# Antibody mutations against a HEAT repeat protein from Kineococcus xinjiangensis

An arginine stands on a helix in the middle of this binding site, with aspartates to one side and a stretch of leucine and isoleucine to the other. It belongs to a HEAT repeat protein from Kineococcus xinjiangensis, and the sequence used here may be a single domain of that protein. The binder is an antibody Fv. All structures and binding effects below are predicted by computation, and none has been measured.

Target sequence: MPLDCCDDHEQYRRDKVADIQGQDVIAATDALLELALNDPDRAFVEDLLVRVLEQPGAVDVRALAVTCLGHTARIHGAIGHHRVLPLLAGLRNDLDPDVACRVDDALGDIEMFAPPSSGSESG

Starting antibody: VH: QVQLVQSGPEVKKPGASVKVSCKASGYTFTSHYISWVRQAPGQGLEWLGWIYPDSGGTNYAQKFQGRVTMTTDTSTSTASMELRSLRSDDTAVYYCARLFVIINRITGRIAYSWASPWGQGTLVTVSS VL: DIQMTQSPVSLSASVGDRVTITCRASQSVYKFVNWYQQKPGRAPKLLIYYASILQTGGPSRFSGRGSETEFSLTISSLQPEDFATYYCQQSGNLPYTFGQGTKLEIK

Predicted structure:
Amino acid sequence: MPLDCCDDHEQYRRDKVADIQGQDVIAATDALLELALNDPDRAFVEDLLVRVLEQPGAVDVRALAVTCLGHTARIHGAIGHHRVLPLLAGLRNDLDPDVACRVDDALGDIEMFAPPSSGSESG
Amino acid sequence: QVQLVQSGPEVKKPGASVKVSCKASGYTFTSHYISWVRQAPGQGLEWLGWIYPDSGGTNYAQKFQGRVTMTTDTSTSTASMELRSLRSDDTAVYYCARLFVIINRITGRIAYSWASPWGQGTLVTVSS
Amino acid sequence: DIQMTQSPVSLSASVGDRVTITCRASQSVYKFVNWYQQKPGRAPKLLIYYASILQTGGPSRFSGRGSETEFSLTISSLQPEDFATYYCQQSGNLPYTFGQGTKLEIK
């Protein structure tokens, strides 16, 4: 009997997360993209991206995680604004300019594809 | 290591069909689209279409609609493209490529894509 | 179909030069432009996606910019291995379309 779908999916996630945490930056960025673009669970993907950005790590992986927050907004039409917007604002001042320079693109994607609904304007 | 390895060169007569295969390794085959692109000798790149191995869903460029069929075999991680009713101007190198896509999950439509890596290419020569 | 027009169609430059290749879309494609490098006899290789994101492992001398209809690829200090043809490609609207290519020759 083949394994049920949920067990295969959890193993797939674990394998990709392990690659993201590994020393091979090319494999890490491939795995991050694969999860961010293909996993149907926005909250899982968002949490993963936030954790990558809250930790020290390879510049290419962190810069990709910023971009993937924008992709998440495009894919799902939604993002956790309360958690994500302050994180991105702080990353404008990241010591690495490759990370910092991706922030405005990600914010633009969020505004375009998942604008804050709680931010409806009183003016 | 992600690789796409294509079948060998083909020589065909006008009116025949050709099937080019593309075997993928080093990634989850059903998690990515496969794109097909061709390049006539000395010319630029021309997109033929894509297929999603998980569903078998396809989109073909209008120029090839009716002449092209793209398929996948998930048990062998192999994508195939068949081009029918060949003409001499179908002589080209045919590439498969792994396609990353951003899907709008509300509409189900692909919003954006990019391709990496590409297969080594398959020369198809159509001559009488 | 969206037309992608590259300029120039060819150019020659010296090692160390700064080179810029441009690409114009016939209608807005937001940031949905990719850049590919193709060396003779080889498959295309992704350099830049999403207008400005350098593919992991790509040389930092390559950069992309632009949005909507105007895009560019810049090589900050040309190296001998950069001899190639460069293609922009939009993938915001089906069918996906490529620019005609820019052949870069090193003097």

The prefixes H: and L: mark the antibody's heavy and light chains, and residues without a prefix are the target's. Numbering runs sequentially along each chain. Each mutant is made from, and compared with, the best design so far, called the baseline.

## H:arginine 105 to isoleucine

What happens when H:arginine 105, in CDR-H3, becomes isoleucine? The mutation is predicted to diminish binding sharply, and the baseline stays.

H:Arg105 hydrogen-bonds to the backbone of Asn38, lies against Pro40 and Ile75, and makes a backbone-to-backbone hydrogen bond with Ile75. The mutant has no reliable pose, so its contacts are unknown. Isoleucine is shorter and its side chain cannot donate a hydrogen bond, which suggests that reach and a polar tip matter here.

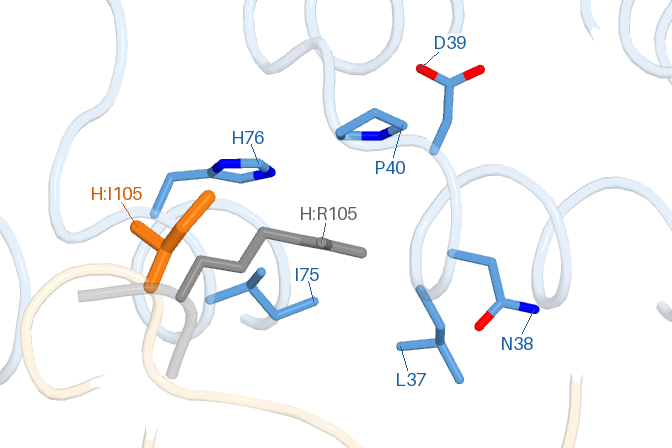
H:arginine 105 to isoleucine near Asn38, Pro40 and Ile75, with the old side chain gray, the new one orange and target residues blue. Throughout, dashed lines are the polar contacts of just the one model drawn; the description keeps to bonds found in a majority of the models.

## L:tyrosine 30 to arginine and L:isoleucine 53 to glutamate

How does the light chain fare with L:tyrosine 30 changed to arginine and L:isoleucine 53 to glutamate? A large drop in binding is predicted, so neither is kept.

In CDR-L1, L:Tyr30 hydrogen-bonds to Asp109 and rests on Phe113, while L:Ile53 in CDR-L2 sits against Thr67. The mutant cannot be placed with confidence. Giving up the aromatic ring could be costly, as could putting a charge where a hydrocarbon packed, and the two effects cannot be separated.

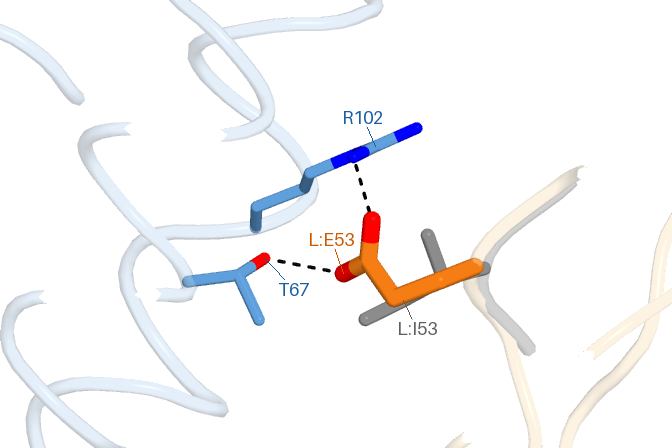
L:isoleucine 53 to glutamate beside Thr67 and Arg102.

## H:arginine 105 to alanine and L:tyrosine 49 to glycine

What follows from changing H:arginine 105 to alanine and L:tyrosine 49 to glycine? Together they are predicted to diminish binding greatly, leaving the baseline as it is.

No dependable pose emerges. Alanine is too short to span the distance from Ile75 to Asn38. L:Tyr49, a framework residue, only grazes Leu33 and Leu64, though removing its ring might also unsettle the neighboring loops.

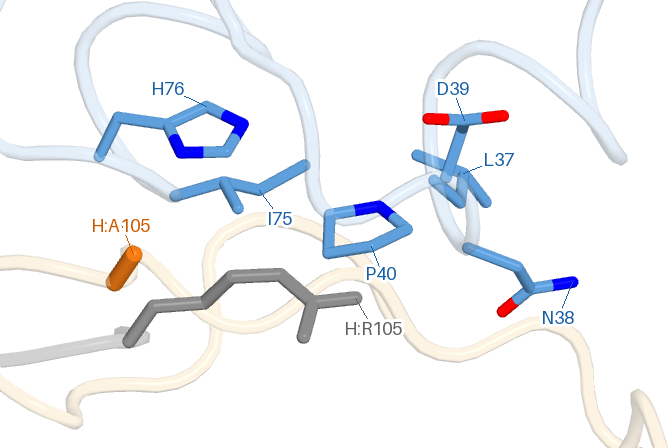
H:arginine 105 to alanine, overlaid on the baseline's pose near Asn38, Pro40 and Ile75.

## H:serine 31 to glutamate and H:arginine 105 to histidine

What is the effect of H:serine 31 to glutamate with H:arginine 105 to histidine? Predicted binding falls steeply, and both mutations are dropped.

H:Ser31, in CDR-H1, hydrogen-bonds to Tyr12, packs against Glu34 and bonds to Asn38 through the backbone. A glutamate there could be repelled by Glu34, and histidine lacks arginine's length. Both explanations are tentative, because the mutant's position on the target is uncertain.

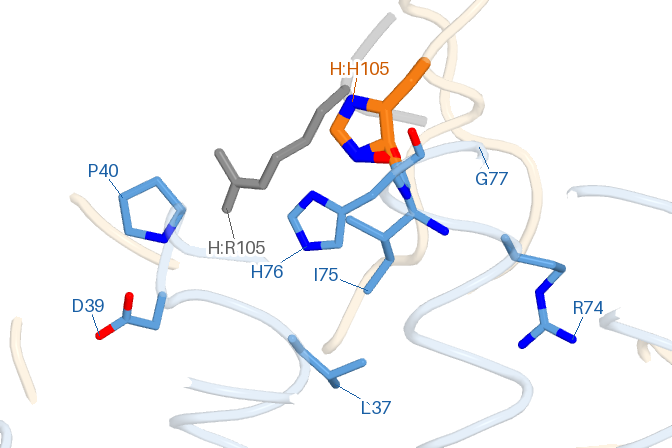
H:arginine 105 to histidine near Pro40, Ile75 and His76.

## H:arginine 98 to alanine and H:asparagine 104 to phenylalanine

How does CDR-H3 respond to H:arginine 98 to alanine plus H:asparagine 104 to phenylalanine? The pair is predicted to diminish binding severely and is not carried forward.

Alanine cannot form the salt bridge that H:Arg98 makes with Asp30. H:Asn104 only brushes Arg74 and Ile75, and a bulky ring could distort the loop there. With no trustworthy pose, either change may be responsible.

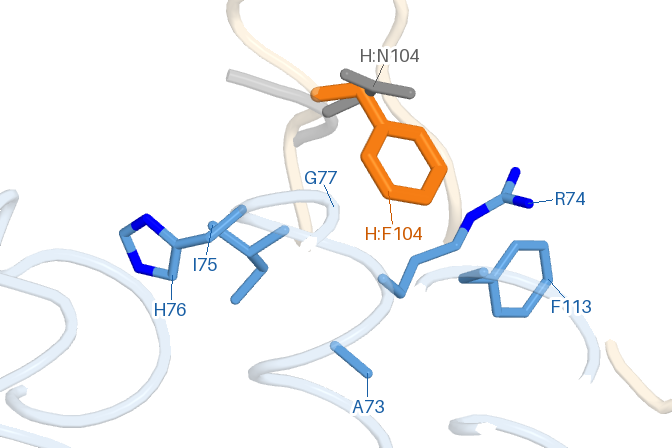
H:asparagine 104 to phenylalanine, superimposed on the baseline's pose beside Arg74 and Ile75.

## H:alanine 111 to threonine and L:serine 52 to histidine

What comes of H:alanine 111 to threonine together with L:serine 52 to histidine? These mutations are predicted to boost binding, and both enter the baseline.

H:Ala111 in CDR-H3 hardly reaches Arg74, whereas threonine's hydroxyl can accept a hydrogen bond, and the new residue bonds to that arginine. L:Ser52 in CDR-L2 is similarly marginal at Asp105, while histidine packs against it and hydrogen-bonds to it. Each gives a charged target residue a polar partner, so the gain may come from either or both.

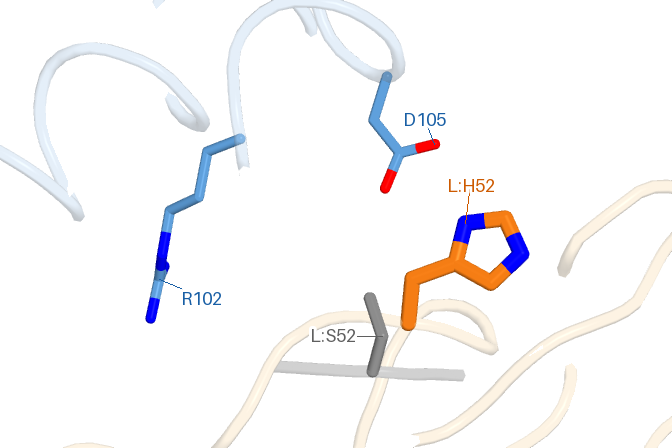
L:serine 52 to histidine next to Arg102 and Asp105.

## L:tyrosine 50 to aspartate

What does L:tyrosine 50 to aspartate do in CDR-L2? It is predicted to boost binding greatly, and this mutant becomes the baseline.

The tyrosine lies against His71, Arg74 and Asp109 and hydrogen-bonds to Asp109. Aspartate trades all of this for a salt bridge with Arg74. There are apparent costs: it sits near the negative Asp109, and L:Lys31 is now close to the positive Arg74. H:Ile102 also loses its packing on Ile75, and L:Phe32 its packing on Arg74. The likely lesson is that pairing the charge of Arg74 is worth more than covering it with a ring.

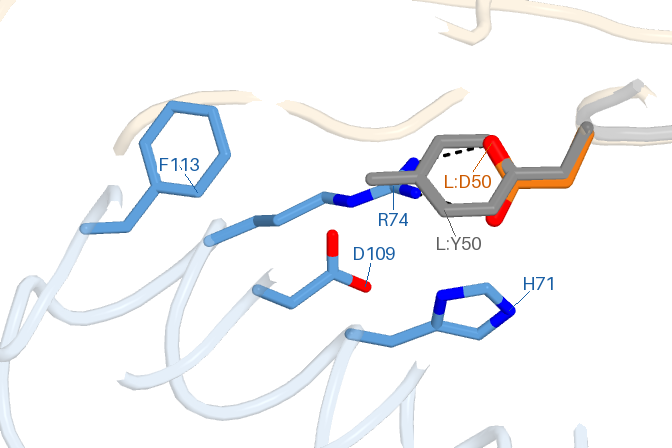
L:tyrosine 50 to aspartate among His71, Arg74 and Asp109.

## H:histidine 32 to tyrosine and H:isoleucine 102 to valine

Does binding shift with H:histidine 32 to tyrosine and H:isoleucine 102 to valine? It is predicted to remain about the same, so the baseline is retained.

In this baseline H:His32, in CDR-H1, scarcely meets Glu34, while tyrosine packs on it and adds a hydrogen bond. In CDR-H3, H:Ile102 lies on His71 and Arg74, and the smaller valine lies on Arg74 and Ile75. The changes may offset one another, or both may matter little.

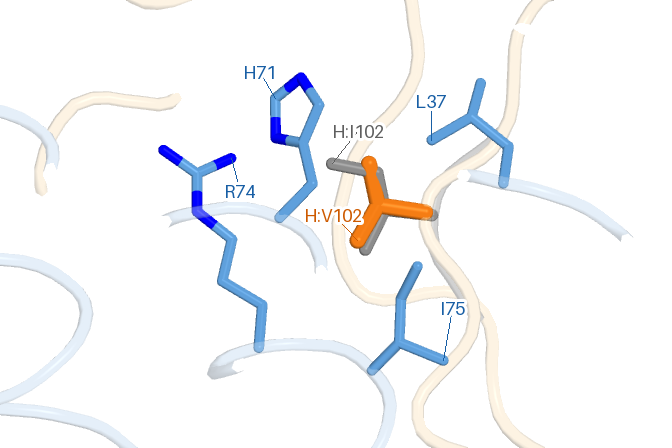
H:isoleucine 102 to valine near His71, Arg74 and Ile75.

## H:isoleucine 103 to valine and L:lysine 31 to arginine

What results from H:isoleucine 103 to valine and L:lysine 31 to arginine? A boost in binding is predicted, and the baseline takes on both.

Either residue at H:103, in CDR-H3, only skims Ile75. In CDR-L1, L:Lys31 forms salt bridges with Asp105 and Asp109 and hydrogen-bonds to the backbone of Asp105, despite the nearby charge of Arg74. Arginine keeps this arrangement and also packs against Asp105. Its broad, flat tip plausibly suits the aspartates, although the valine may contribute too.

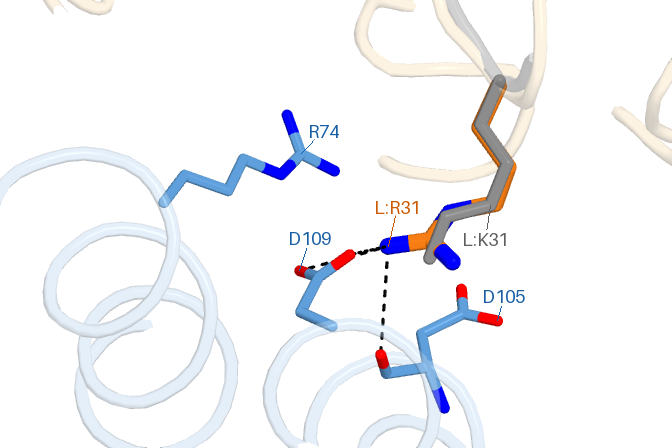
L:lysine 31 to arginine with Arg74, Asp105 and Asp109.

## H:tyrosine 112 to arginine

What happens if H:tyrosine 112, in CDR-H3, becomes arginine? This is predicted to diminish binding heavily, and the tyrosine stays.

The tyrosine has little contact with Arg74. Arginine hydrogen-bonds to His71, packs on His71 and Arg74, and forms a salt bridge with Asp109, but it also brings positive charge close to Arg74. Other CDR-H3 residues gain contacts with Leu37, Arg74 and His76. Meanwhile H:Arg105 loses its bond to Asn38, and L:Tyr30 lets go of Asp109 and Phe113. Repulsion and the loss of these established contacts appear to outweigh the new ones.

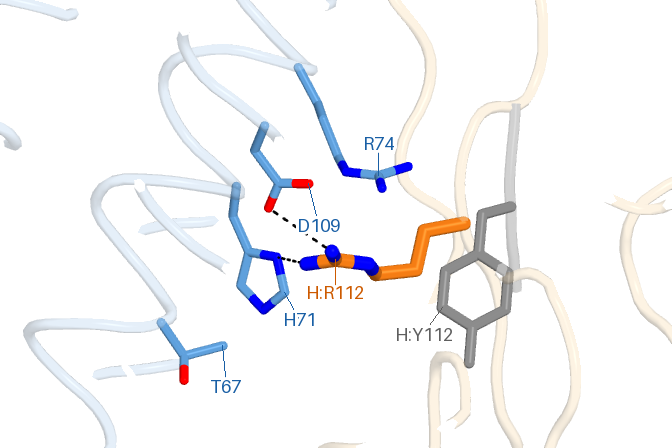
H:tyrosine 112 to arginine near His71, Arg74 and Asp109.

## L:tyrosine 30 to serine and L:arginine 31 to leucine

How does CDR-L1 take L:tyrosine 30 to serine with L:arginine 31 to leucine? Binding is predicted to diminish by a wide margin, and the baseline stands.

L:Tyr30 bonds to Asp109 and covers Met112 and Phe113, whereas serine makes no lasting contact. Leucine gives up the salt bridges to Asp105 and Asp109 and merely grazes Arg74. H:Tyr112 gains contacts with His71 and Arg74, while H:Ile102 slips off Arg74. The loop has probably lost too much of its hold on the acidic patch and the nonpolar surface beside it.

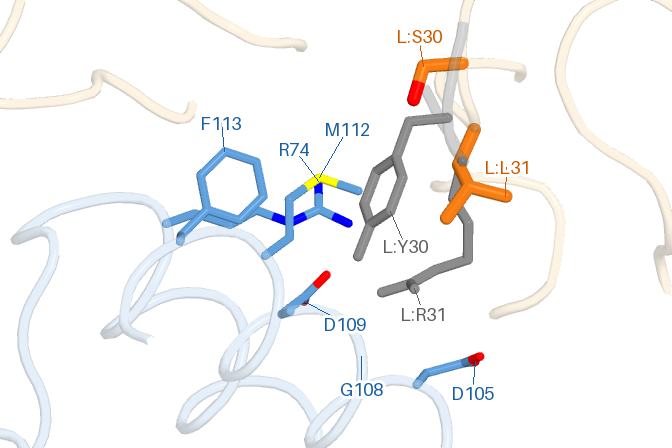
L:arginine 31 to leucine and L:tyrosine 30 to serine, facing Asp105, Asp109, Met112 and Phe113.

## H:arginine 105 to tryptophan and L:tyrosine 30 to glutamine

What do H:arginine 105 to tryptophan and L:tyrosine 30 to glutamine bring? They are predicted to diminish binding, so neither is adopted.

Tryptophan preserves the packing on Pro40 and Ile75 and the backbone bond with Ile75, but loses the bond to Asn38. Glutamine has no stable contact to replace those of the tyrosine. L:Arg31 also loses its bond to the backbone of Asp105, while L:Thr56 gains one to Thr29. The decline is milder than in the earlier H:105 mutants, perhaps because a large ring replaces some of arginine's bulk, though the accompanying mutations differ.

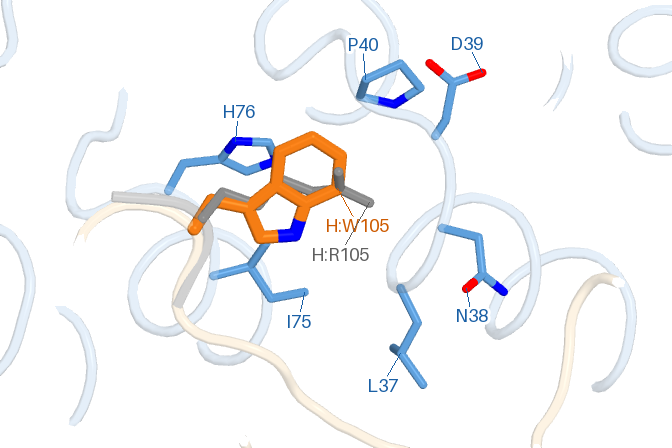
H:arginine 105 to tryptophan near Asn38, Pro40 and Ile75.

## L:arginine 31 to serine

What does L:arginine 31 to serine do alone? The prediction is a large loss of binding, and arginine remains.

Serine just brushes Arg74 and no longer engages Asp105 or Asp109. The neighboring L:Tyr30 loses its hydrogen bond to Asp109, while L:Thr56 picks up contact with Asp60. This mutant isolates L:31 and suggests that a long positive side chain is worth far more there than relief from repulsion by Arg74.

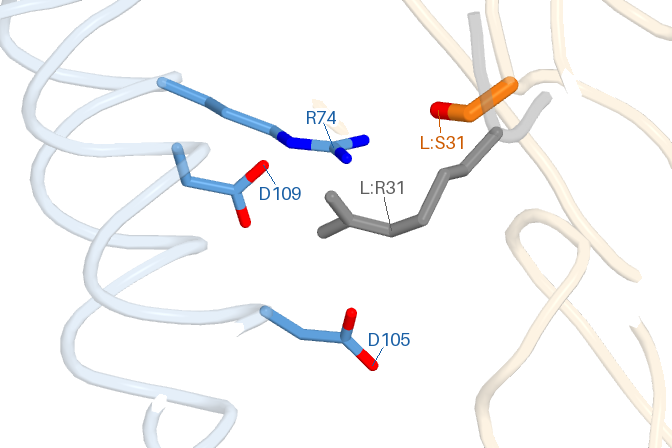
L:arginine 31 to serine beside Arg74, Asp105 and Asp109.

## H:arginine 105 to isoleucine and L:aspartate 50 to tyrosine

What is the outcome of H:arginine 105 to isoleucine combined with L:aspartate 50 to tyrosine? The combination is predicted to diminish binding strongly, and the baseline is unchanged.

Isoleucine keeps the backbone bond with Ile75 and packs on Ile75 and His76, but leaves Asn38 and Pro40. Tyrosine packs on His71, Arg74 and Asp109 and hydrogen-bonds to the latter two, at the cost of the salt bridge. L:Arg31 is no longer close to Arg74, H:Ile102 gains Leu37, and L:Thr56 bonds to Thr29. Earlier single mutants favored arginine at H:105 and aspartate at L:50, so both changes probably contribute.

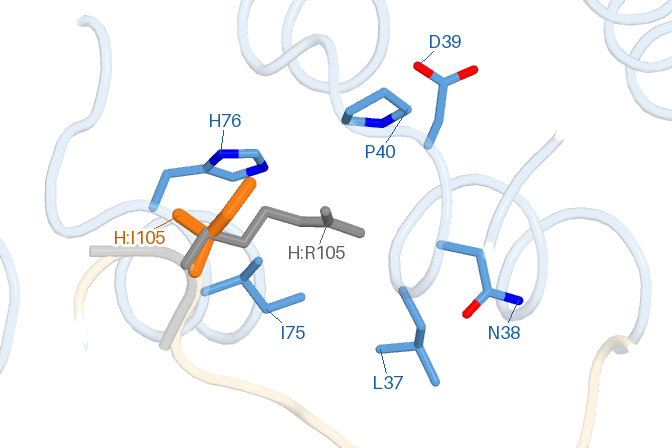
H:arginine 105 to isoleucine near Asn38, Pro40, Ile75 and His76.

## The resulting antibody

The best design carries H:isoleucine 103 to valine, H:alanine 111 to threonine, L:lysine 31 to arginine, L:tyrosine 50 to aspartate and L:serine 52 to histidine. It is predicted to bind far better than the starting antibody, and its interface is modelled with confidence.

Final antibody: VH: QVQLVQSGPEVKKPGASVKVSCKASGYTFTSHYISWVRQAPGQGLEWLGWIYPDSGGTNYAQKFQGRVTMTTDTSTSTASMELRSLRSDDTAVYYCARLFVIVNRITGRITYSWASPWGQGTLVTVSS VL: DIQMTQSPVSLSASVGDRVTITCRASQSVYRFVNWYQQKPGRAPKLLIYDAHILQTGGPSRFSGRGSETEFSLTISSLQPEDFATYYCQQSGNLPYTFGQGTKLEIK

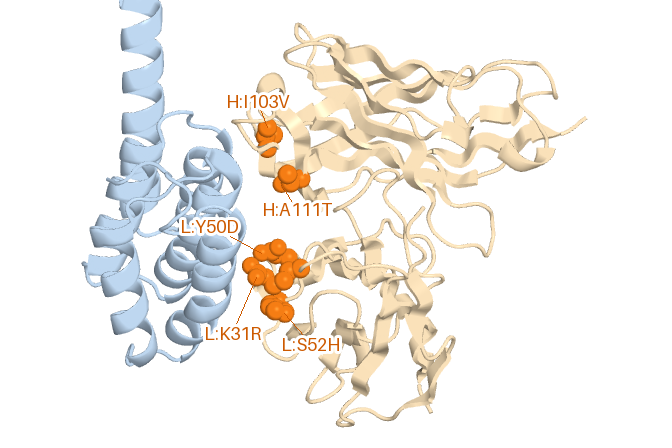
The whole final complex, with the target pale blue, the antibody pale orange and side chains that differ from the start shown as orange spheres.

## What this target wants from a binder

The predictions favor matching the site's charges. Arg74 prefers an aspartate at L:50, while Asp105 and Asp109 call for a long positive side chain at L:31. The best design has arginine there, with L:His52 also bonding to Asp105. The aromatic L:Tyr30 links Asp109 to Met112 and Phe113, and every mutant that replaces it fares worse, though none replaces it alone.

On the heavy chain, the predictions favor arginine at H:105, long enough to lie along Ile75 and Pro40 and bond to the backbone of Asn38. H:Phe100 and H:Trp114 cover Leu33 and Leu37, though neither is varied here. H:Ile102 packs on His71, Arg74 and Ile75, the polar H:Ser31 and H:His32 bond to Glu34, and L:Ile53 rests on Thr67 and Arg102.

The predictions argue against shorter side chains at H:105, a neutral residue at L:31, tyrosine at L:50 and arginine at H:112. Nearby like charges seem tolerable when a residue makes good salt bridges and leaves its neighbors' key contacts intact, but extra contacts that displace those of H:Arg105 and L:Tyr30 look like a poor trade.